# Fitting a nanobody to the cysteine loop and helices of a SirA family protein

A cysteine, set in a loop between a glutamine and a proline, was the landmark of this site on a SirA family protein from Azospirillum. Beside it, helices presented a hydrophobic patch bordered by charged side chains.

Target sequence: MSDHPLDTKGLQCPLPVLRARKAMKAIAVGDTLTVEATDPGSRKDFPAFCDATGNRLLSVEEVGGVLRFVIERLV

Starting nanobody (VHH): QVQLQESGGGLVQPGGSLRLSCAASGSTSSIFVMGWYRQAPGKQRELVAAISIVGSTHYADSVKGRFTISRDNAKNTVYLQMNSLKPEDTAVYYCTAEDLPHDASYWGQGTQVTVSS

Predicted starting complex, target first:
């Protein structure tokens, strides 16, 4: 199980989820993707993305205006 | 399989407005992002605007404040309202749809927008 960072700070939604889909294909099932984002729309986009793609949203954190989503690839 | 059909292009004077529409048909339940790209002659294709199923929107800097993207989920249709049109907006506009669960991208055949006196 490996964690993979993805930096989407400064991008407007829905660009972060497009980047996340591409990054998810590059990691193994069981790995995690840690996405950093600054557009507040990410709070709605990423749960919807995980639900739609069948992947698991493990956590959401916000520190200093940066949202951090940890997503486990299940499929 | 998803098919995209654009409409609403045409010839308009500078300062005018057009509304593009793009209807998706086929296996549309997994479409997460819809959007518009454009390509002017001799230029690279560029993203104009995109919208997610939860309504989040992106605009290229060159169109912010002039263009508005929206979608009607019941009709599987995305719209681009283009106001204050300029000659540099002249291009073929392509509708796109992203099926994120299946990692598939779909493109329309394009609709011509020409802004000229």

All structures and binding changes here came from computation, not from lab measurements. Numbering runs sequentially along each chain, without an antibody scheme.

In the starting model, the binder's CDR2 lay along the target's Q12, C13 and P14 loop and hydrogen bonded to target D45. F32 and V33 of CDR1 covered hydrophobic surface, while CDR3 reached target F49, R21 and K25. Each design was made from the running best, initially this nanobody, and compared with it.

## CDR2 at the cysteine loop, CDR3 on the helices

The first design was T57Q+H58Y+S105D, and its predicted affinity improved. Binder Y58 kept the histidine's contacts with target Q12 and L15 and its backbone hydrogen bond to C13, while position 57 still only grazed the loop. In CDR3, D105 formed a salt bridge with target R21, where serine had had no lasting partner. No single edit could be credited, and all three were carried forward.

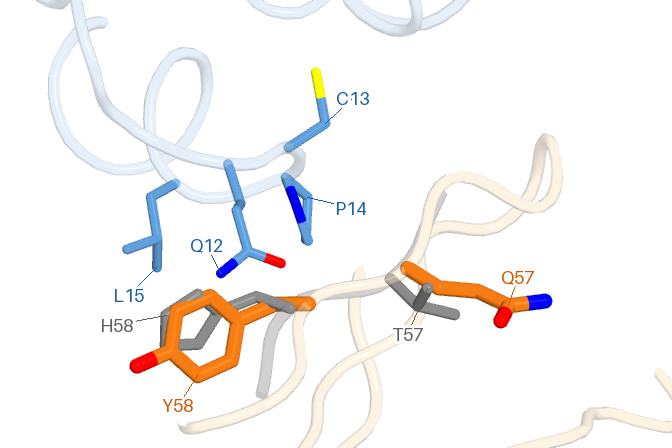
H58Y and T57Q beside target Q12, C13, P14 and L15, with old side chains in gray, new ones in orange and target residues in blue. Dashes in these pictures mark polar contacts in a single prediction; some don't hold up in repeat predictions, and the text doesn't count them.

V54E+S56P+L100R was computed to be strongly unfavorable for binding. Binder V54 had rested against target K44 and D45, S56 had hydrogen bonded to D45, and L100 had sat against L18, R21 and F49. The variant could not be placed reliably, so any explanation was inference: proline lacks the hydroxyl, and each new charge risked meeting a like charge.

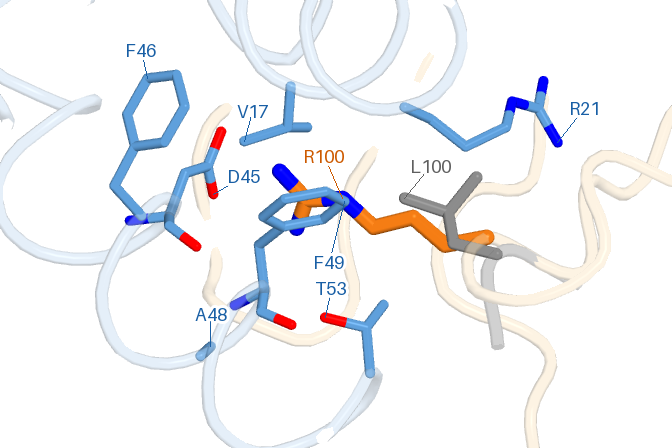
L100R, with the variant laid onto the earlier pose, among target residues including V17, R21, D45 and F49.

The Y58H+E98H+D105S variant was predicted to bind less readily than the running best. Binder positions 98 and 105 both lost salt bridges to target R21. H58 hydrogen bonded to target Q12 but lacked the backbone bond to C13. Since histidine had made that bond in the starting design, the loss seemed to reflect the combination.

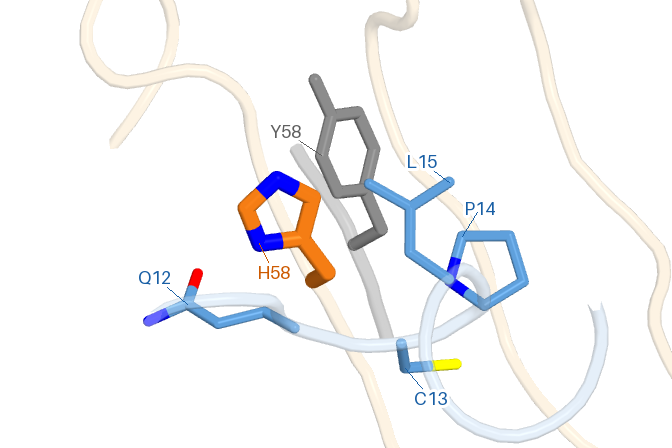
Y58H beside target Q12, C13, P14 and L15.

With L100E alone, modelled affinity was severely compromised. The leucine's contacts with target L18, R21 and F49 vanished, glutamate found no stable replacement, and binder F32 and P101 both came off target A52. This largely hydrophobic spot probably could not repay the cost of stripping water from a carboxylate.

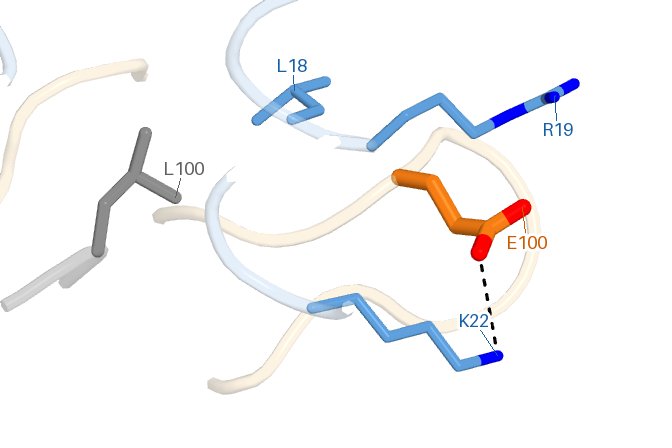
L100E, with the old binder laid onto the new pose, near target L18, R19 and K22.

For S56H+E98H+D103E, the predicted effect was highly unfavorable. Binder S56 had bonded to target D45, E98 had paired with R21, and D103 with both R21 and K25. No trustworthy pose emerged to show what replaced these contacts, though crowding at 56 and the missing charge at 98 were plausible causes.

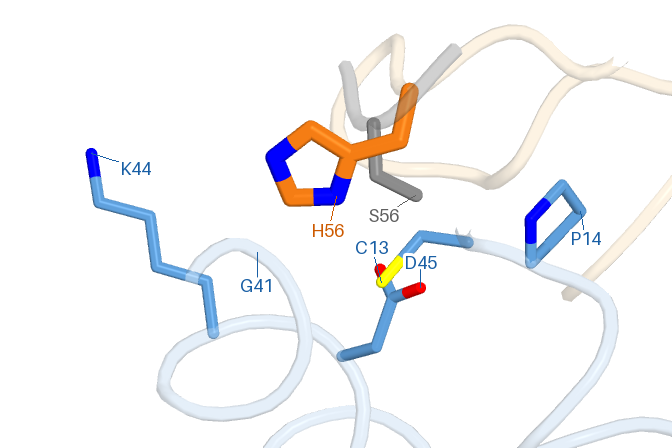
S56H with target C13, P14, G41, K44 and D45.

## The basic patch and the interface margins

The E98R variant was expected to associate less readily than the running best. Arginine still touched target L18, but the salt bridge to target R21 gave way to two positive charges close together. Repulsion was the likely problem, and binder V33, S52 and S56 also lost their packing against target L18, P14 and C13, respectively.

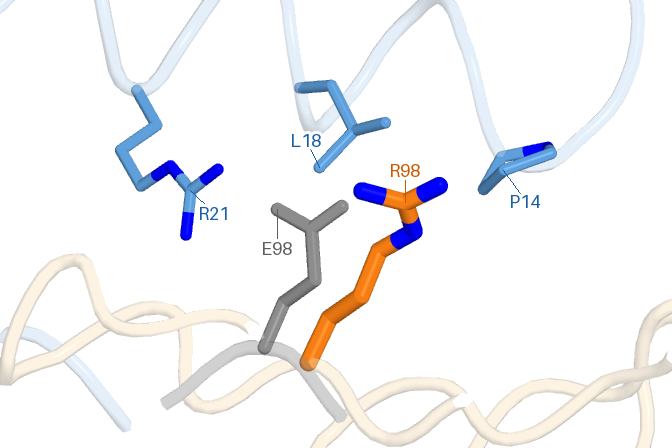
E98R beside target P14, L18 and R21.

Predicted affinity for A104Y was compromised. Both side chains at this CDR3 position merely brushed target R21, so the local contacts did not explain the drop. Binder L100 did lose touch with target L18, perhaps because the bulky ring disturbed the loop.

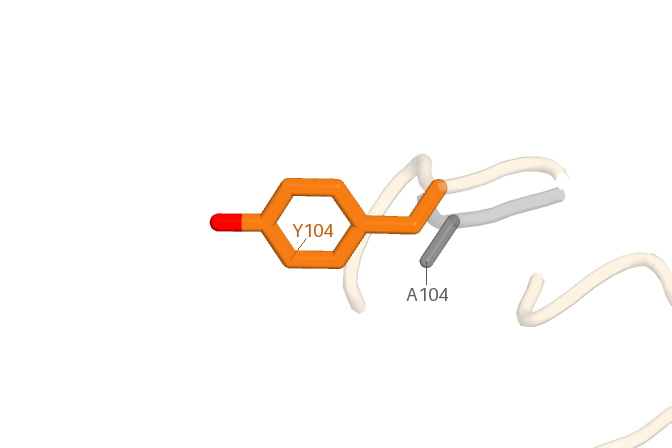
A104Y, with no target residue near enough to be drawn.

Q57A had no appreciable effect on computed binding, and the running best kept its glutamine. Either residue only skimmed target Q12, C13 and P14, suggesting that this CDR2 side chain contributed little.

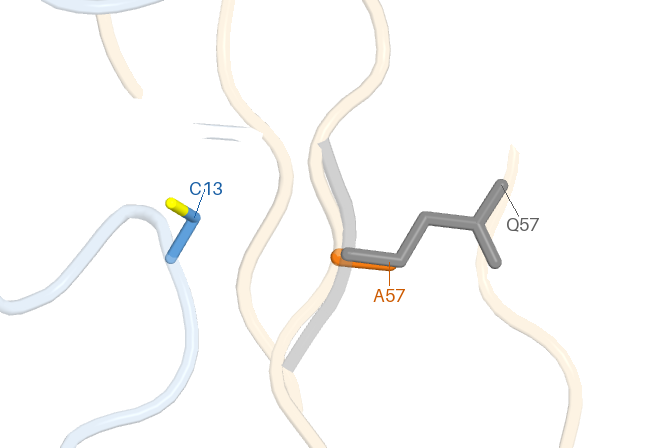
Q57A near target C13.

The D103Y variant was modelled as binding less readily. Tyrosine still lay against target R21 and K25 but could not keep the aspartate's salt bridges to them, and binder L100 slipped off target L18. Packing alone was apparently a poor substitute for negative charge here.

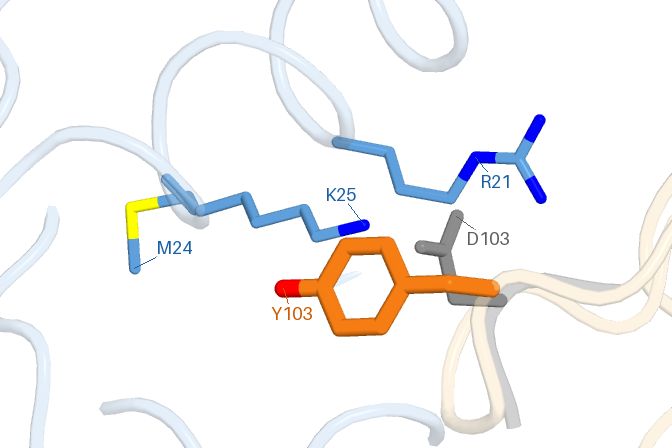
D103Y beside target R21, M24 and K25.

With D105N, predicted affinity improved, and the edit joined the running best. The salt bridge to target R21 disappeared and asparagine made no persistent contact, so the contacts did not account for the gain. One possibility was that, with binder E98 and D103 nearby, another acid cost more in repulsion and desolvation than it returned.

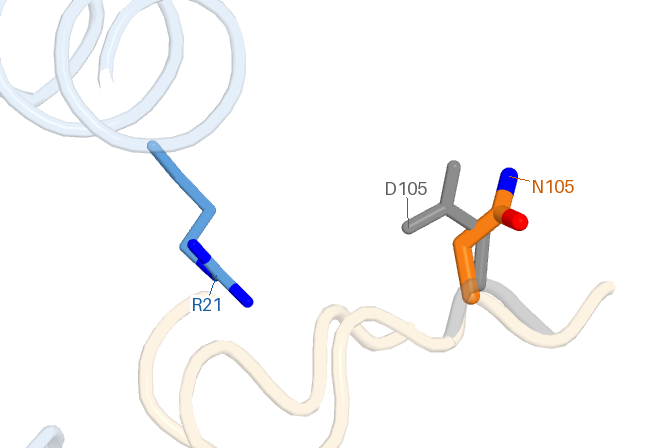
D105N near target R21.

## CDR2 around the target's aspartate and loop, with CDR3 alongside

V54Q+S56V+D103E came out as very unfavorable in the prediction. Binder V56 touched target C13, G41, K44 and D45 but had no hydroxyl to bond with D45. Q54 kept target K44 and traded D45 for A48, while E103 preserved the salt bridge to K25. Binder A50 and S52 also came away from target P14. The lost hydrogen bond was a reasonable suspect, although it was not tested alone.

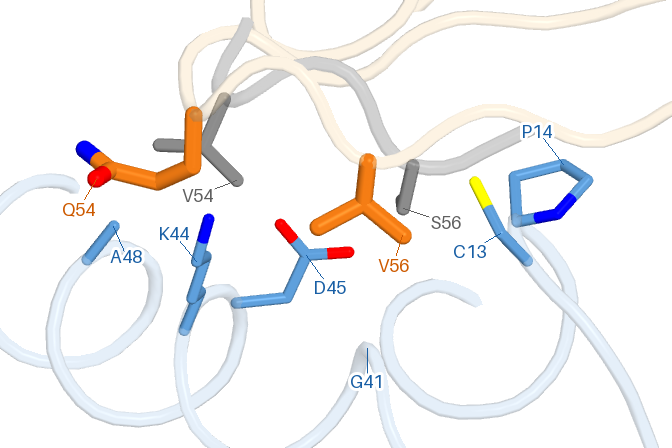
S56V and V54Q among target C13, P14, G41, K44, D45 and A48.

The S52P+Y58G+L100M variant was predicted to associate far less readily than the running best. Binder S52 had contacted target P14 and bonded to D45, Y58 had lain along the cysteine loop, and L100 had combined its packing with a backbone bond to target R21. The new pose was too uncertain to interpret. Proline and glycine might have distorted CDR2, and methionine could not be judged separately.

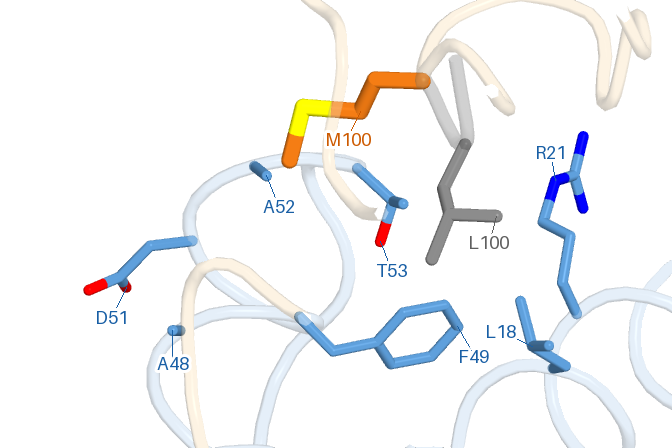
L100M, with the variant laid onto the earlier pose, among target residues including L18, R21, F49 and A52.

Computed affinity for S56T+Q57T+Y59F improved. Binder T56 kept serine's hydrogen bond to target D45 and its contact with C13, and added packing against G41 and D45. Position 57, now back to its original threonine, stayed peripheral. F59 retained the bond to target Q12, which ran through the binder's backbone and needed no tyrosine hydroxyl. The extra methyl at 56 was an appealing but unproven explanation, and all three edits were carried forward.

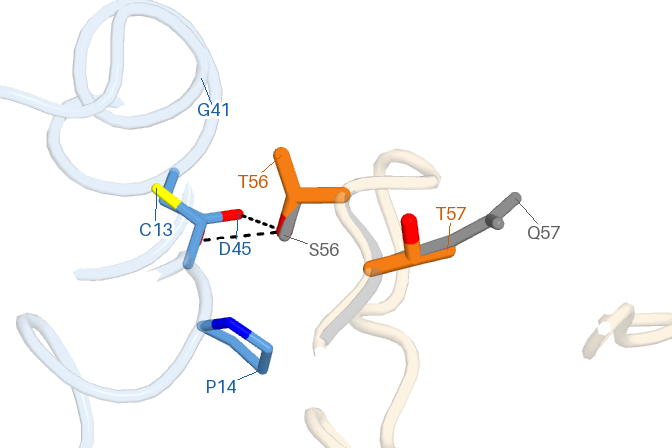
S56T and Q57T beside target C13, P14, G41 and D45.

T56G+Y58F+P101T was modelled as strongly unfavorable. Glycine gave up the hydrogen bond to target D45 and nearly all the surrounding contact, whereas binder F58 preserved the tyrosine's interactions. T101 replaced proline's packing against target A52 with a bond to its backbone, and binder L100 lost target L18. The emptied position 56 and greater flexibility in both loops could each have contributed.

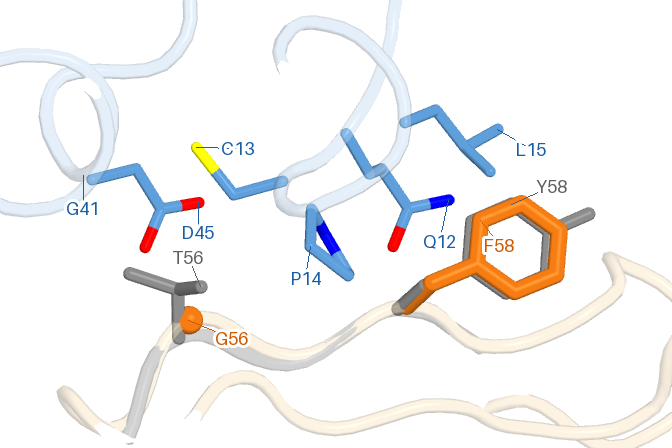
Y58F and T56G with target Q12, C13, P14, L15, G41 and D45.

The I51L variant was expected to bind less readily than the running best. Isoleucine had only glanced off target P14, and leucine made no consistent contact, which left the result largely unexplained. The beta-branched side chain may have supported the shape of CDR2 from within.

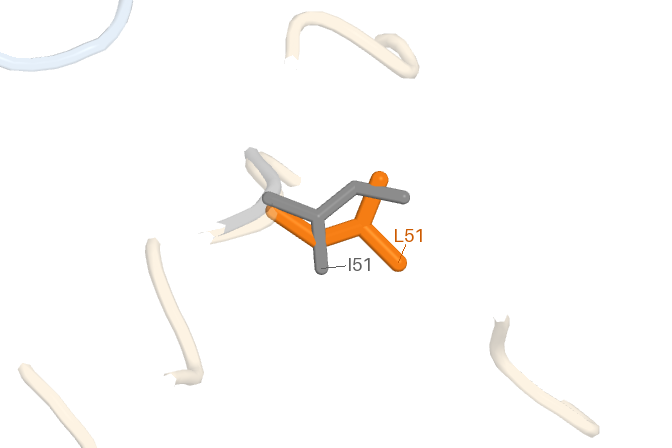
I51L, with no target residue close enough to be shown.

Predicted affinity for Y58E was badly compromised. Tyrosine had covered target Q12 and L15 while its backbone bonded to C13, and with glutamate no dependable binding arrangement was found. Since histidine and phenylalanine had each been able to make those contacts, a ring seemed to suit this surface much better than a flexible acid.

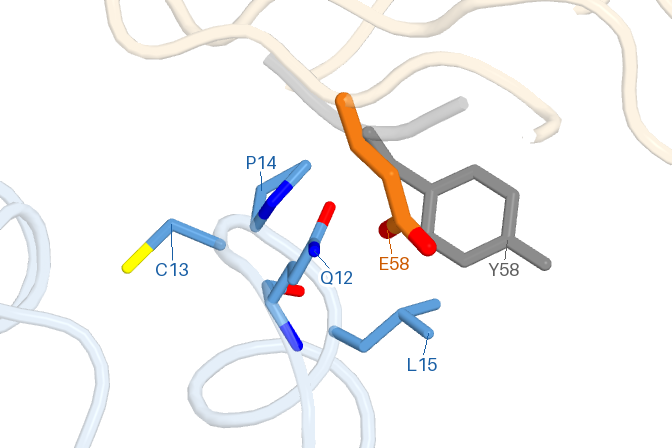
Y58E with target Q12, C13, P14 and L15.

## What the target wanted across the interface

The overall best was the design produced by S56T+Q57T+Y59F. It differed from the start by S56T+H58Y+Y59F+S105N, had a confidently modelled interface, and was predicted to bind far better than the starting nanobody.

Final sequence: QVQLQESGGGLVQPGGSLRLSCAASGSTSSIFVMGWYRQAPGKQRELVAAISIVGTTYFADSVKGRFTISRDNAKNTVYLQMNSLKPEDTAVYYCTAEDLPHDANYWGQGTQVTVSS

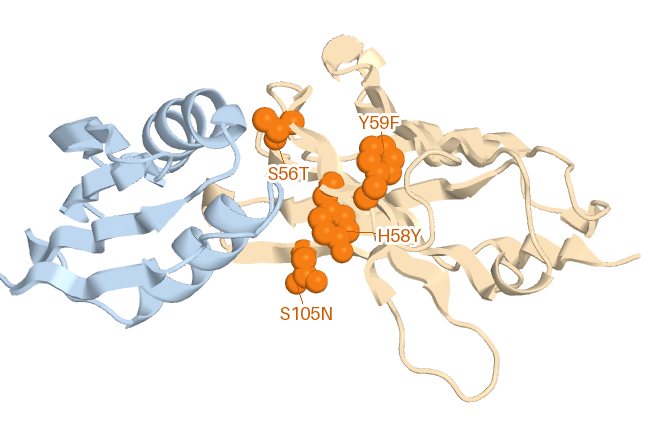
The whole final complex, with the target in pale blue, the binder in pale orange and side chains that differ from the start as orange spheres.

In CDR2, the predictions favored an aromatic residue at binder position 58, lying against target Q12 and L15 with its backbone bonded to C13. They also favored small hydroxyl side chains facing target D45, namely serine at 52 and threonine at 56, although neither position was edited alone. Position 57 appeared tolerant, while 51 did better as isoleucine than as leucine.

On the helices, the preferred design placed binder L100 against target V17, L18, R21 and F49. Binder F32, V33 and P101 supplied further hydrophobic cover, though their individual contributions went untested. Toward the target's basic R21 and K25, the predictions favored acids at binder 98 and 103, but neutral asparagine over aspartate at 105, so an additional salt bridge was no guarantee of a gain.

The single edits argued against glutamate at binder 58 or 100, arginine at 98, and tyrosine at 103 or 104. More tentatively, the combined edits argued against giving up the hydroxyl at 56, since every design that did so was predicted to bind far worse.